# A nanobody against a Lachnospiraceae DUF3846 protein

A tyrosine on one helix of the target, together with a nearby proline, valine and phenylalanine, presents a hydrophobic patch to an approaching binder. Further along the chain, a run of polar residues leads into a glycine-rich loop. The target is a DUF3846 domain-containing protein from Lachnospiraceae, or possibly one domain of it, and the binder is a nanobody. All structures here, and all verdicts on whether an edit alters binding, come from computation and not from measurement.

Target sequence: MVKTIKITTGNQISIVELLDWSLKEKAKAIGAEYLEVVRTKRMYDFFGDMVVMLIDDSGFAENKPVNPVASYFYGVDEHGGIIAGDILLGMERSPYNFPLKHPEAVKRLLMERFPSLWEV

Starting nanobody: QVKLEESGGGLVQAGGSLRLSCAASGRTSSIILMGWFRQTPGKERELVAAITIRIGKTHYADSVKGRFTISRDNAKSTVYLQMNSLKPEDTAVYYCAALGGENLLLYWGPGTQVTVSS

In silico complex, binder last:
Amino acid sequence: MVKTIKITTGNQISIVELLDWSLKEKAKAIGAEYLEVVRTKRMYDFFGDMVVMLIDDSGFAENKPVNPVASYFYGVDEHGGIIAGDILLGMERSPYNFPLKHPEAVKRLLMERFPSLWEV
Amino acid sequence: QVKLEESGGGLVQAGGSLRLSCAASGRTSSIILMGWFRQTPGKERELVAAITIRIGKTHYADSVKGRFTISRDNAKSTVYLQMNSLKPEDTAVYYCAALGGENLLLYWGPGTQVTVSS
Repeated sequence: MVKTIKITTGNQISIVELLDWSLKEKAKAIGAEYLEVVRTKRMYDFFGDMVVMLIDDSGFAENKPVNPVASYFYGVDEHGGIIAGDILLGMERSPYNFPLKHPEAVKRLLMERFPSLWEV
Repeated sequence: QVKLEESGGGLVQAGGSLRLSCAASGRTSSIILMGWFRQTPGKERELVAAITIRIGKTHYADSVKGRFTISRDNAKSTVYLQMNSLKPEDTAVYYCAALGGENLLLYWGPGTQVTVSS
């Protein structure tokens, strides 16, 4: 069992438990067939670490809703690109990615910055 | 806060055209993305088209590419959806949506009905 953060297109943030960090389990958690790893300067500046987004590679093509927080970290206001669908957060240590080291601290940081985020 | 009002919906025959408008009011200077979703009874809302406010980059669902055009008038805080070559499958309630860049809230309009008869 591994823990990380999921952020939905409805601004729901949660710590999720996966059976393992396999591609199958990560893809299942966000309803994706294939994943893409996204890392941006805005994310590095915010987190101070190599936090990455794991996104549905086909989310936009499948007409999934826009993910507001993910699109912000992607830089939609700067380059116009959007992220669609739910996302996971992970860590990157090239060439590998891992679950978040401190998901509770990262969740608190995100909820302080984005009061629109909510948890059940 | 941001309030959205859609207009321009109605009944049209297949092959016809409609133009939807969505006017934003309130704290409109913080809006970074606007778009249109549609919903039929018993289904989830699906993205139709979106436009980024500062850059004007457009995004379309595959089912509407080539037929629908989204545009903006930043001076009026308004986006438009020009819908051409309408099909019965386009029948839905069309919702305007806007994303606030500071708070990352997604605002919704009340929706406007589009009905395409064969």

Residues are numbered sequentially along each chain, with no antibody numbering scheme. At the start, the nanobody's CDR3 covers the target's P68, V69, Y72, F114 and S116. CDR2 follows the target from D77 to G80 and also reaches F60 and I82, while CDR1 meets V66, D77 and I82. Each round edits the incumbent, the best design up to that point.

## Round 1: N103D

N103D, in CDR3, is predicted to stabilize the complex. The asparagine formed a backbone hydrogen bond to the target's S116, whereas the aspartate only grazes the target's F114 and L117. Elsewhere, the binder's I32 gains a contact with target V76. The edit adds a negative charge with almost no change in shape, but the local contacts do not explain the gain. This variant becomes the incumbent.

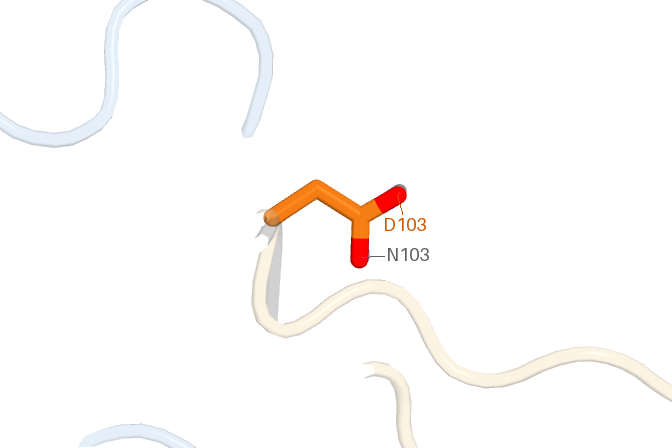
N103D, with the old side chain in gray and the new in orange; target residues, blue in the close-ups, are too distant to be drawn here. In every panel, a dashed line is a polar contact in that particular model; the text follows the consensus of the predictions, so the two can differ.

## Round 2: I55V

With I55V in CDR2, predicted binding is essentially unchanged. Isoleucine rested against the target's E78 and H79, and valine, one carbon shorter, keeps only H79. The contact with the glutamate seems to be worth little. The incumbent stays.

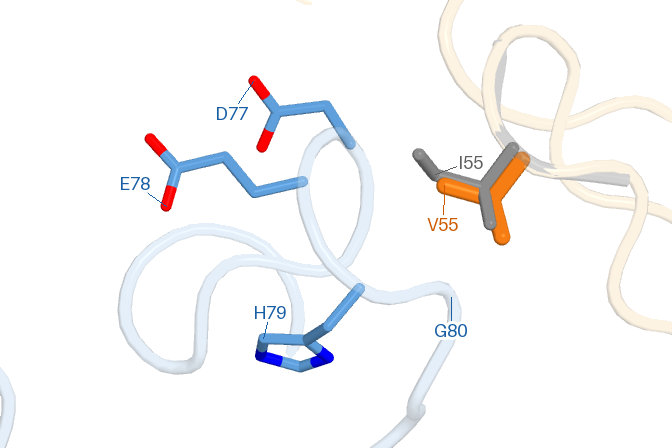
I55V beside the target's D77, E78, H79 and G80.

## Round 3: L104A

L104A is expected to reduce affinity sharply. This CDR3 leucine nestles among the target's V69, Y72, F114 and L117, and with alanine the nanobody can no longer be placed reliably. A methyl group probably leaves most of that nonpolar surface uncovered. The leucine is kept.

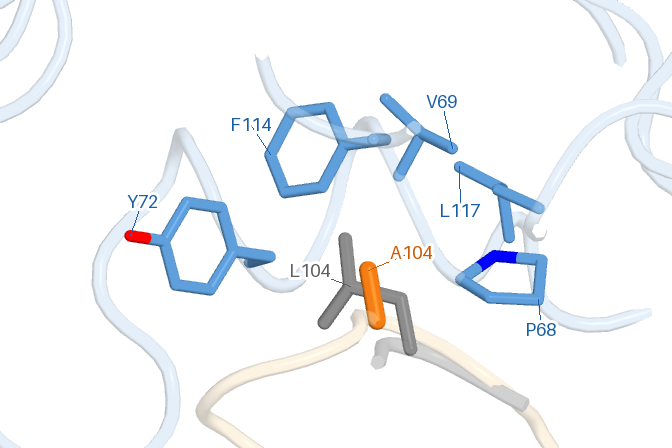
L104A with target residues P68, V69, Y72, F114 and L117.

## Round 4: T52L/D103T/L104F

Under T52L/D103T/L104F the modelled interface deteriorates badly, and no dependable binding arrangement emerges. In the incumbent, T52 of CDR2 lies against target G80, D103 skims the edge of the hydrophobic patch, and L104 sits within it. The edits enlarge two contacting side chains and remove a charge. Any of them could be responsible, and all are discarded.

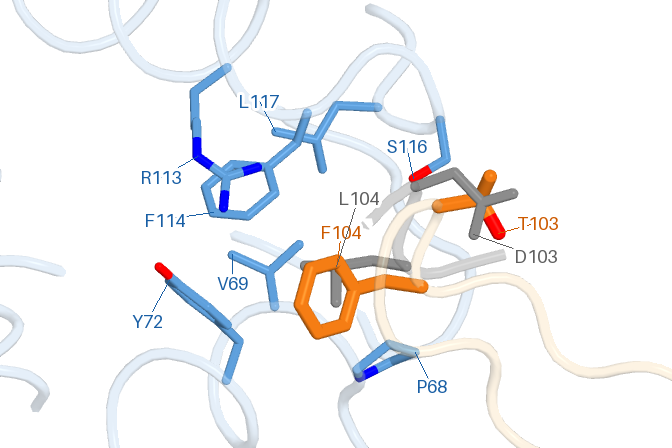
L104F and D103T near the target's Y72, R113, F114 and S116.

## Round 5: K57L/E102W/L104K

K57L/E102W/L104K is predicted to destabilize the complex severely. Beforehand, K57 of CDR2 touched target G80, and E102 of CDR3 made a backbone hydrogen bond to target R113. Afterwards the nanobody's position is uncertain. Putting a lysine charge into the nonpolar site of L104 is a plausible cause, although the other edits may share the blame. The incumbent stands.

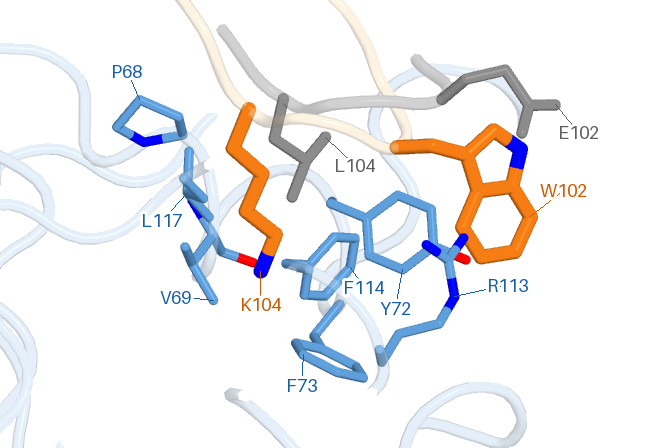
L104K and E102W, laid onto the earlier design's pose, near the target's V69, Y72, R113 and F114.

## Round 6: L104F

L104F alone is expected to hurt. The leucine's contacts with target V69, Y72, F114 and L117 give way to an ill-defined complex. Phenylalanine is also hydrophobic, so the likely difficulty is the fit of a larger, flat ring. The loss is milder than in round 4, which suggests that T52L, D103T or both added to the damage there. Leucine stays.

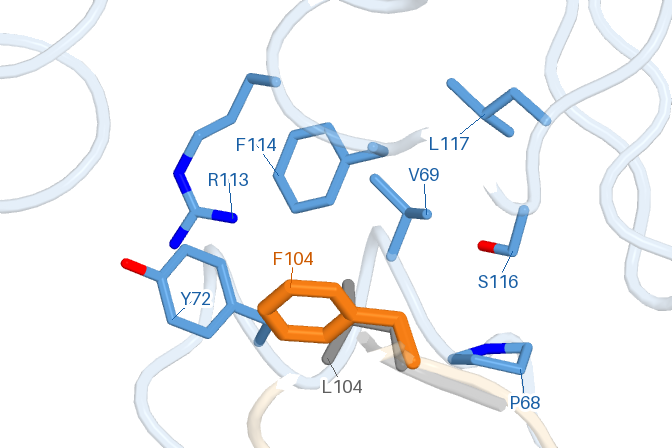
L104F among the target's P68, V69, Y72, F114 and L117.

## Round 7: I32R/R54K/L105F

Predicted binding is far weaker with I32R/R54K/L105F. The incumbent's I32, in CDR1, lies against target V76 and D77; its R54, in CDR2, hydrogen-bonds to the D77 backbone; and its L105, in CDR3, leans on target L117. An arginine near D77 might seem attractive, yet the variant has no trustworthy placement. The individual effects cannot be separated, and none of the edits is retained.

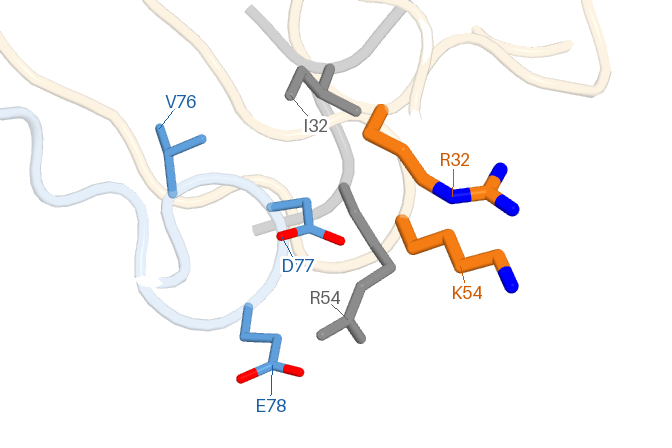
I32R and R54K next to the target's V76, D77 and E78.

## Round 8: L104R

L104R is expected to hurt greatly, leaving the mode of binding unresolved. Arginine has a hydrocarbon stem, but it ends in a charged group that is costly to remove from water. The target residues around the leucine, V69, Y72, F114 and L117, offer no opposite charge in compensation. The edit is dropped.

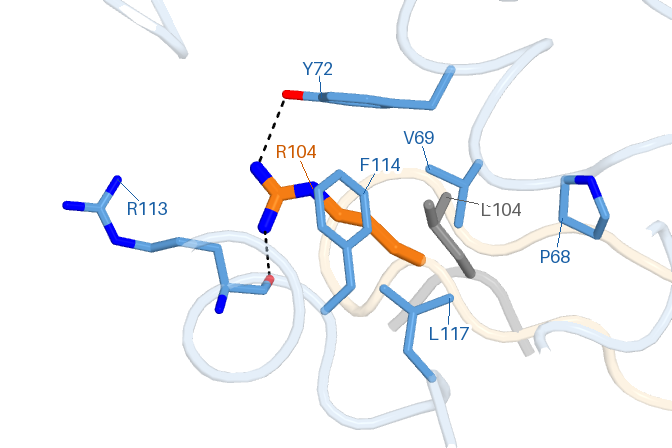
L104R with the target's V69, Y72, R113 and F114.

## Round 9: D103Y

The modelled interface deteriorates sharply with D103Y. Aspartate only brushed the target's F114 and L117, yet tyrosine leaves the whole complex in doubt. Such light contacts do not explain the loss; perhaps a bulky ring disturbs the loop that positions the binder's L104. Aspartate remains.

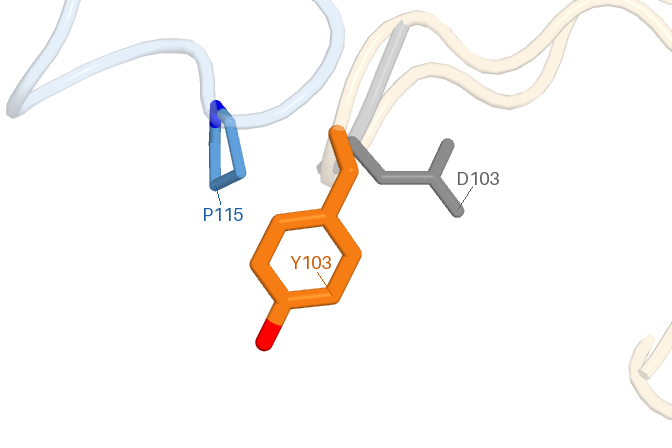
D103Y near target P115.

## Round 10: R54N

R54N leaves expected affinity about where it was. The arginine's hydrogen bond to the backbone of target D77 disappears, and the shorter asparagine hardly reaches that residue. The bond appears dispensable, perhaps because water can satisfy the same groups. With no clear gain, the incumbent keeps R54.

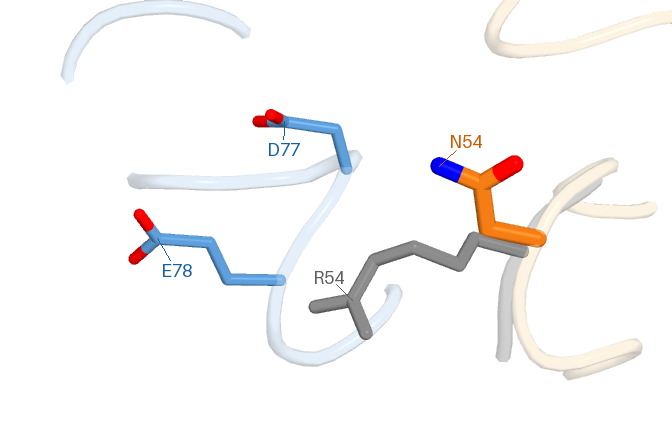
R54N beside the target's D77 and E78.

## Round 11: E102D/L105V/L106W

E102D/L105V/L106W, all in CDR3, is expected to enhance affinity. The first two edits loosen contacts: D102 lacks the backbone hydrogen bond to target R113, and V105 only skims target L117. The binder's I32 also loses target V76. However, where L106 had no consistent partner, tryptophan spreads over the target's V66 and P68.

A broad indole ring suits valine and proline surfaces, making W106 a plausible source of the gain, though it is not tested alone. All three edits pass into the new incumbent.

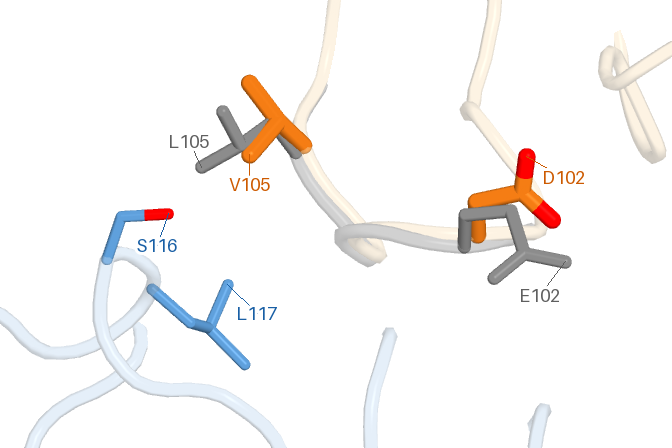
L105V and E102D near the target's S116 and L117.

## Round 12: L104H

L104H is predicted to destabilize the complex markedly. In the incumbent, the leucine now touches target P68 as well as V69, Y72, F114 and L117; with histidine, no convincing complex is obtained. The imidazole is flat and polar, and its nitrogens probably lack good hydrogen-bond partners here. The incumbent is unchanged.

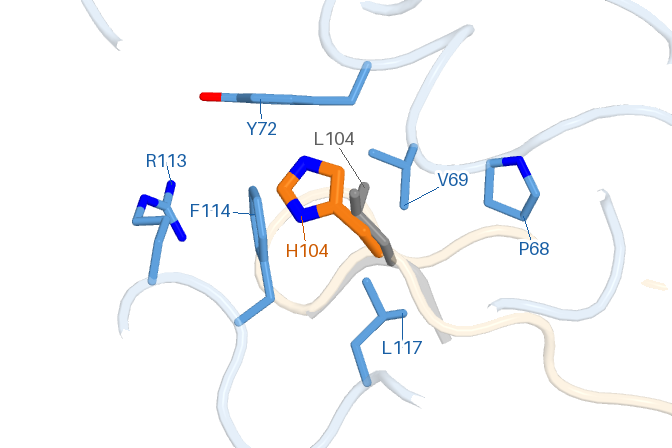
L104H surrounded by the target's P68, V69, Y72, F114 and L117.

## Round 13: I32L

I32L makes predicted binding stronger. Isoleucine at this CDR1 position touched only target D77, while leucine reaches V76 as well. Moving the branch one carbon outward seems to bring nonpolar bulk closer to the valine. The gain comes even though the binder's L33 loses target I82 and its framework L47 loses target F60. L32 is carried forward.

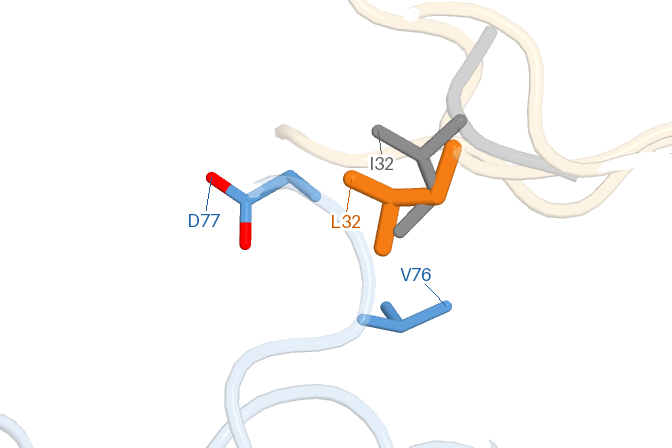
I32L against the target's V76 and D77.

## Round 14: L104I

With L104I, predicted binding is much weaker. Isoleucine still meets the target's P68, V69, Y72 and F114 but no longer reaches L117, and the binder's L47 regains target F60. These modest shifts hardly account for so large a loss. Since the two side chains are isomers, shape is the likely issue: branching next to the backbone may spoil the fit or strain the loop. Leucine is retained.

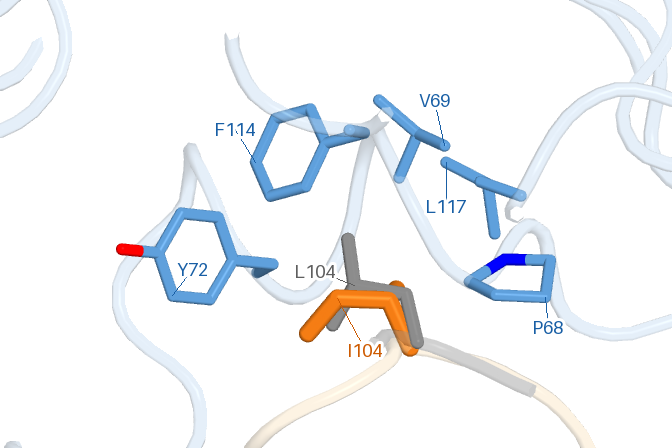
L104I with the target's P68, V69, Y72, F114 and L117.

## Round 15: G100L

G100L, in CDR3, is expected to reduce affinity. Neither glycine nor leucine makes a lasting contact with the target, so the contacts offer no explanation. Any effect is presumably indirect, through the conformation of this particular loop sequence. The incumbent keeps its glycine.

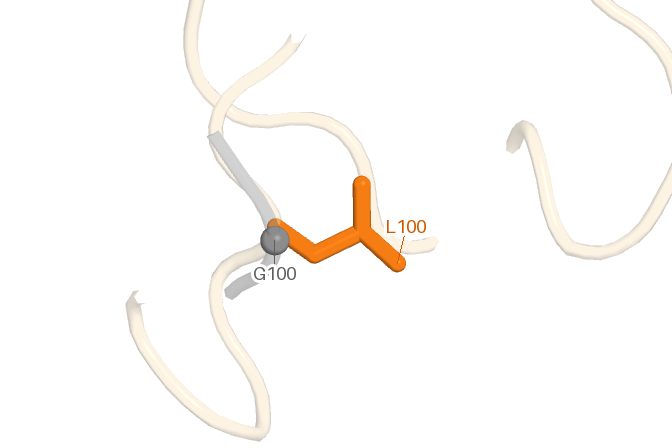
G100L, with no target residue near enough to be drawn.

## Round 16: L104G

The modelled interface deteriorates drastically with L104G, and the nanobody has no settled position. Glycine removes the side chain that covered target P68, V69, Y72, F114 and L117, and it makes the backbone more flexible. The similar result with alanine points to the missing bulk as the main cost. The edit is set aside.

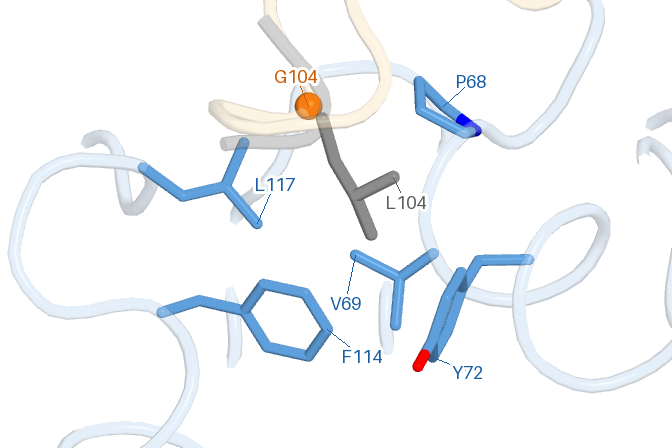
L104G facing the target's P68, V69, Y72, F114 and L117.

## Round 17: L99A

L99A is expected to hurt considerably. This CDR3 leucine rests on target P68, and the alanine variant yields no reliable arrangement. The binder's L99, L104 and W106 all touch that proline, so shortening one may open a gap in a shared hydrophobic cluster or leave the loop unsupported. L99 stays.

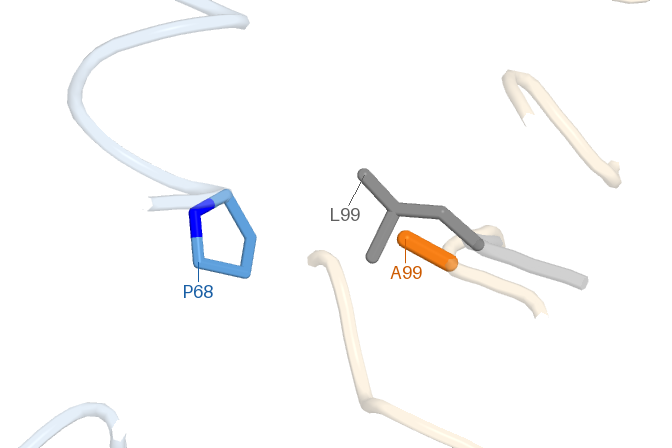
L99A beside target P68.

## Round 18: T52I/R54W/L104W

T52I/R54W/L104W is predicted to destabilize the complex heavily. In the incumbent, T52 touches target V76 and G80, R54 bonds to the D77 backbone, and L104 occupies the hydrophobic patch. With all three replaced, the placement becomes unreliable. Tryptophan at 104 is suspect, given the result for phenylalanine, but the CDR2 edits cannot be cleared. None is adopted.

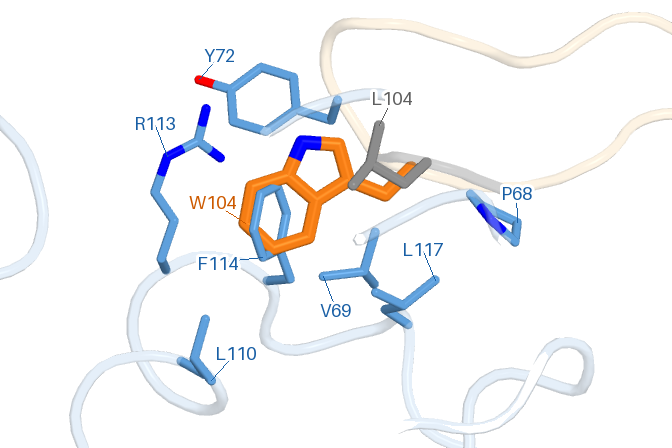
L104W, laid onto the earlier design's pose, among the target's V69, Y72, L110, F114 and L117.

## Round 19: I55V/G100L/V105L

The modelled interface improves with I55V/G100L/V105L. Isoleucine 55 lay against target E78, H79 and G80, whereas valine only brushes that stretch. Position 100 still has no steady partner. At 105, the restored leucine sits against target S116, which valine scarcely reached.

In earlier backgrounds I55V was neutral and G100L unfavorable. The leucine at 105 may therefore supply the gain, or the edits may work differently in combination; this round cannot tell. All three are kept.

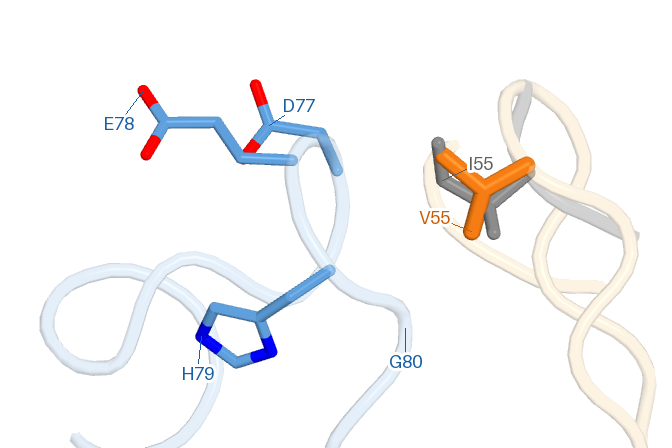
I55V alongside the target's D77, E78, H79 and G80.

## What the target asks of a binder

The round 19 variant is the best design overall. It differs from the start by I32L/I55V/G100L/E102D/N103D/L106W, its predicted binding is far stronger, and its interface is modelled with confidence.

Final nanobody: QVKLEESGGGLVQAGGSLRLSCAASGRTSSILLMGWFRQTPGKERELVAAITIRVGKTHYADSVKGRFTISRDNAKSTVYLQMNSLKPEDTAVYYCAALLGDDLLWYWGPGTQVTVSS

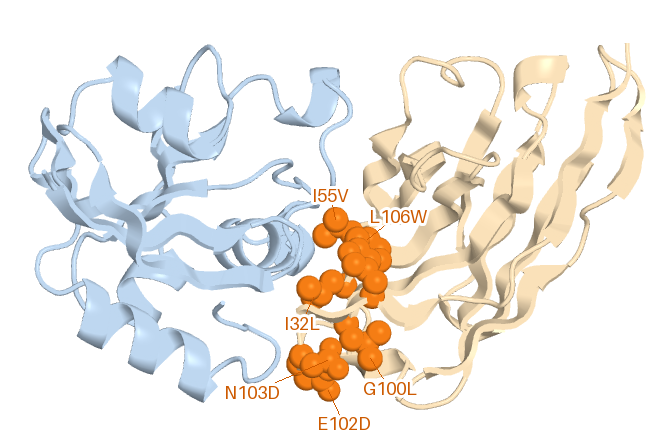
The final complex, with the target in pale blue, the binder in pale orange and the side chains that differ from the start as orange spheres.

Above all, the predictions favor leucine at binder position 104, where it fits against the target's P68, V69, Y72 and F114 and makes a backbone hydrogen bond to N11. Smaller, aromatic and positively charged replacements all fare worse, as does isoleucine. They also favor keeping L99 on target P68. The best design extends this nonpolar cover with W106 on target V66 and L105 on target S116, though neither is tested alone. At 103, aspartate is preferred to asparagine and far preferred to tyrosine; in the final complex it makes a backbone hydrogen bond to target S116.

On the other side of the site, the predictions favor leucine at binder position 32, against target V76 and D77. The binder's T52, K57 and H59 gather at target G80, with H59 bonding to its backbone and touching F60 and I82, but their separate contributions are untested. Positions 54 and 55 each tolerate a shorter side chain. The changes to avoid are those that hollow out, charge or reshape the leucine-filled center of the interface.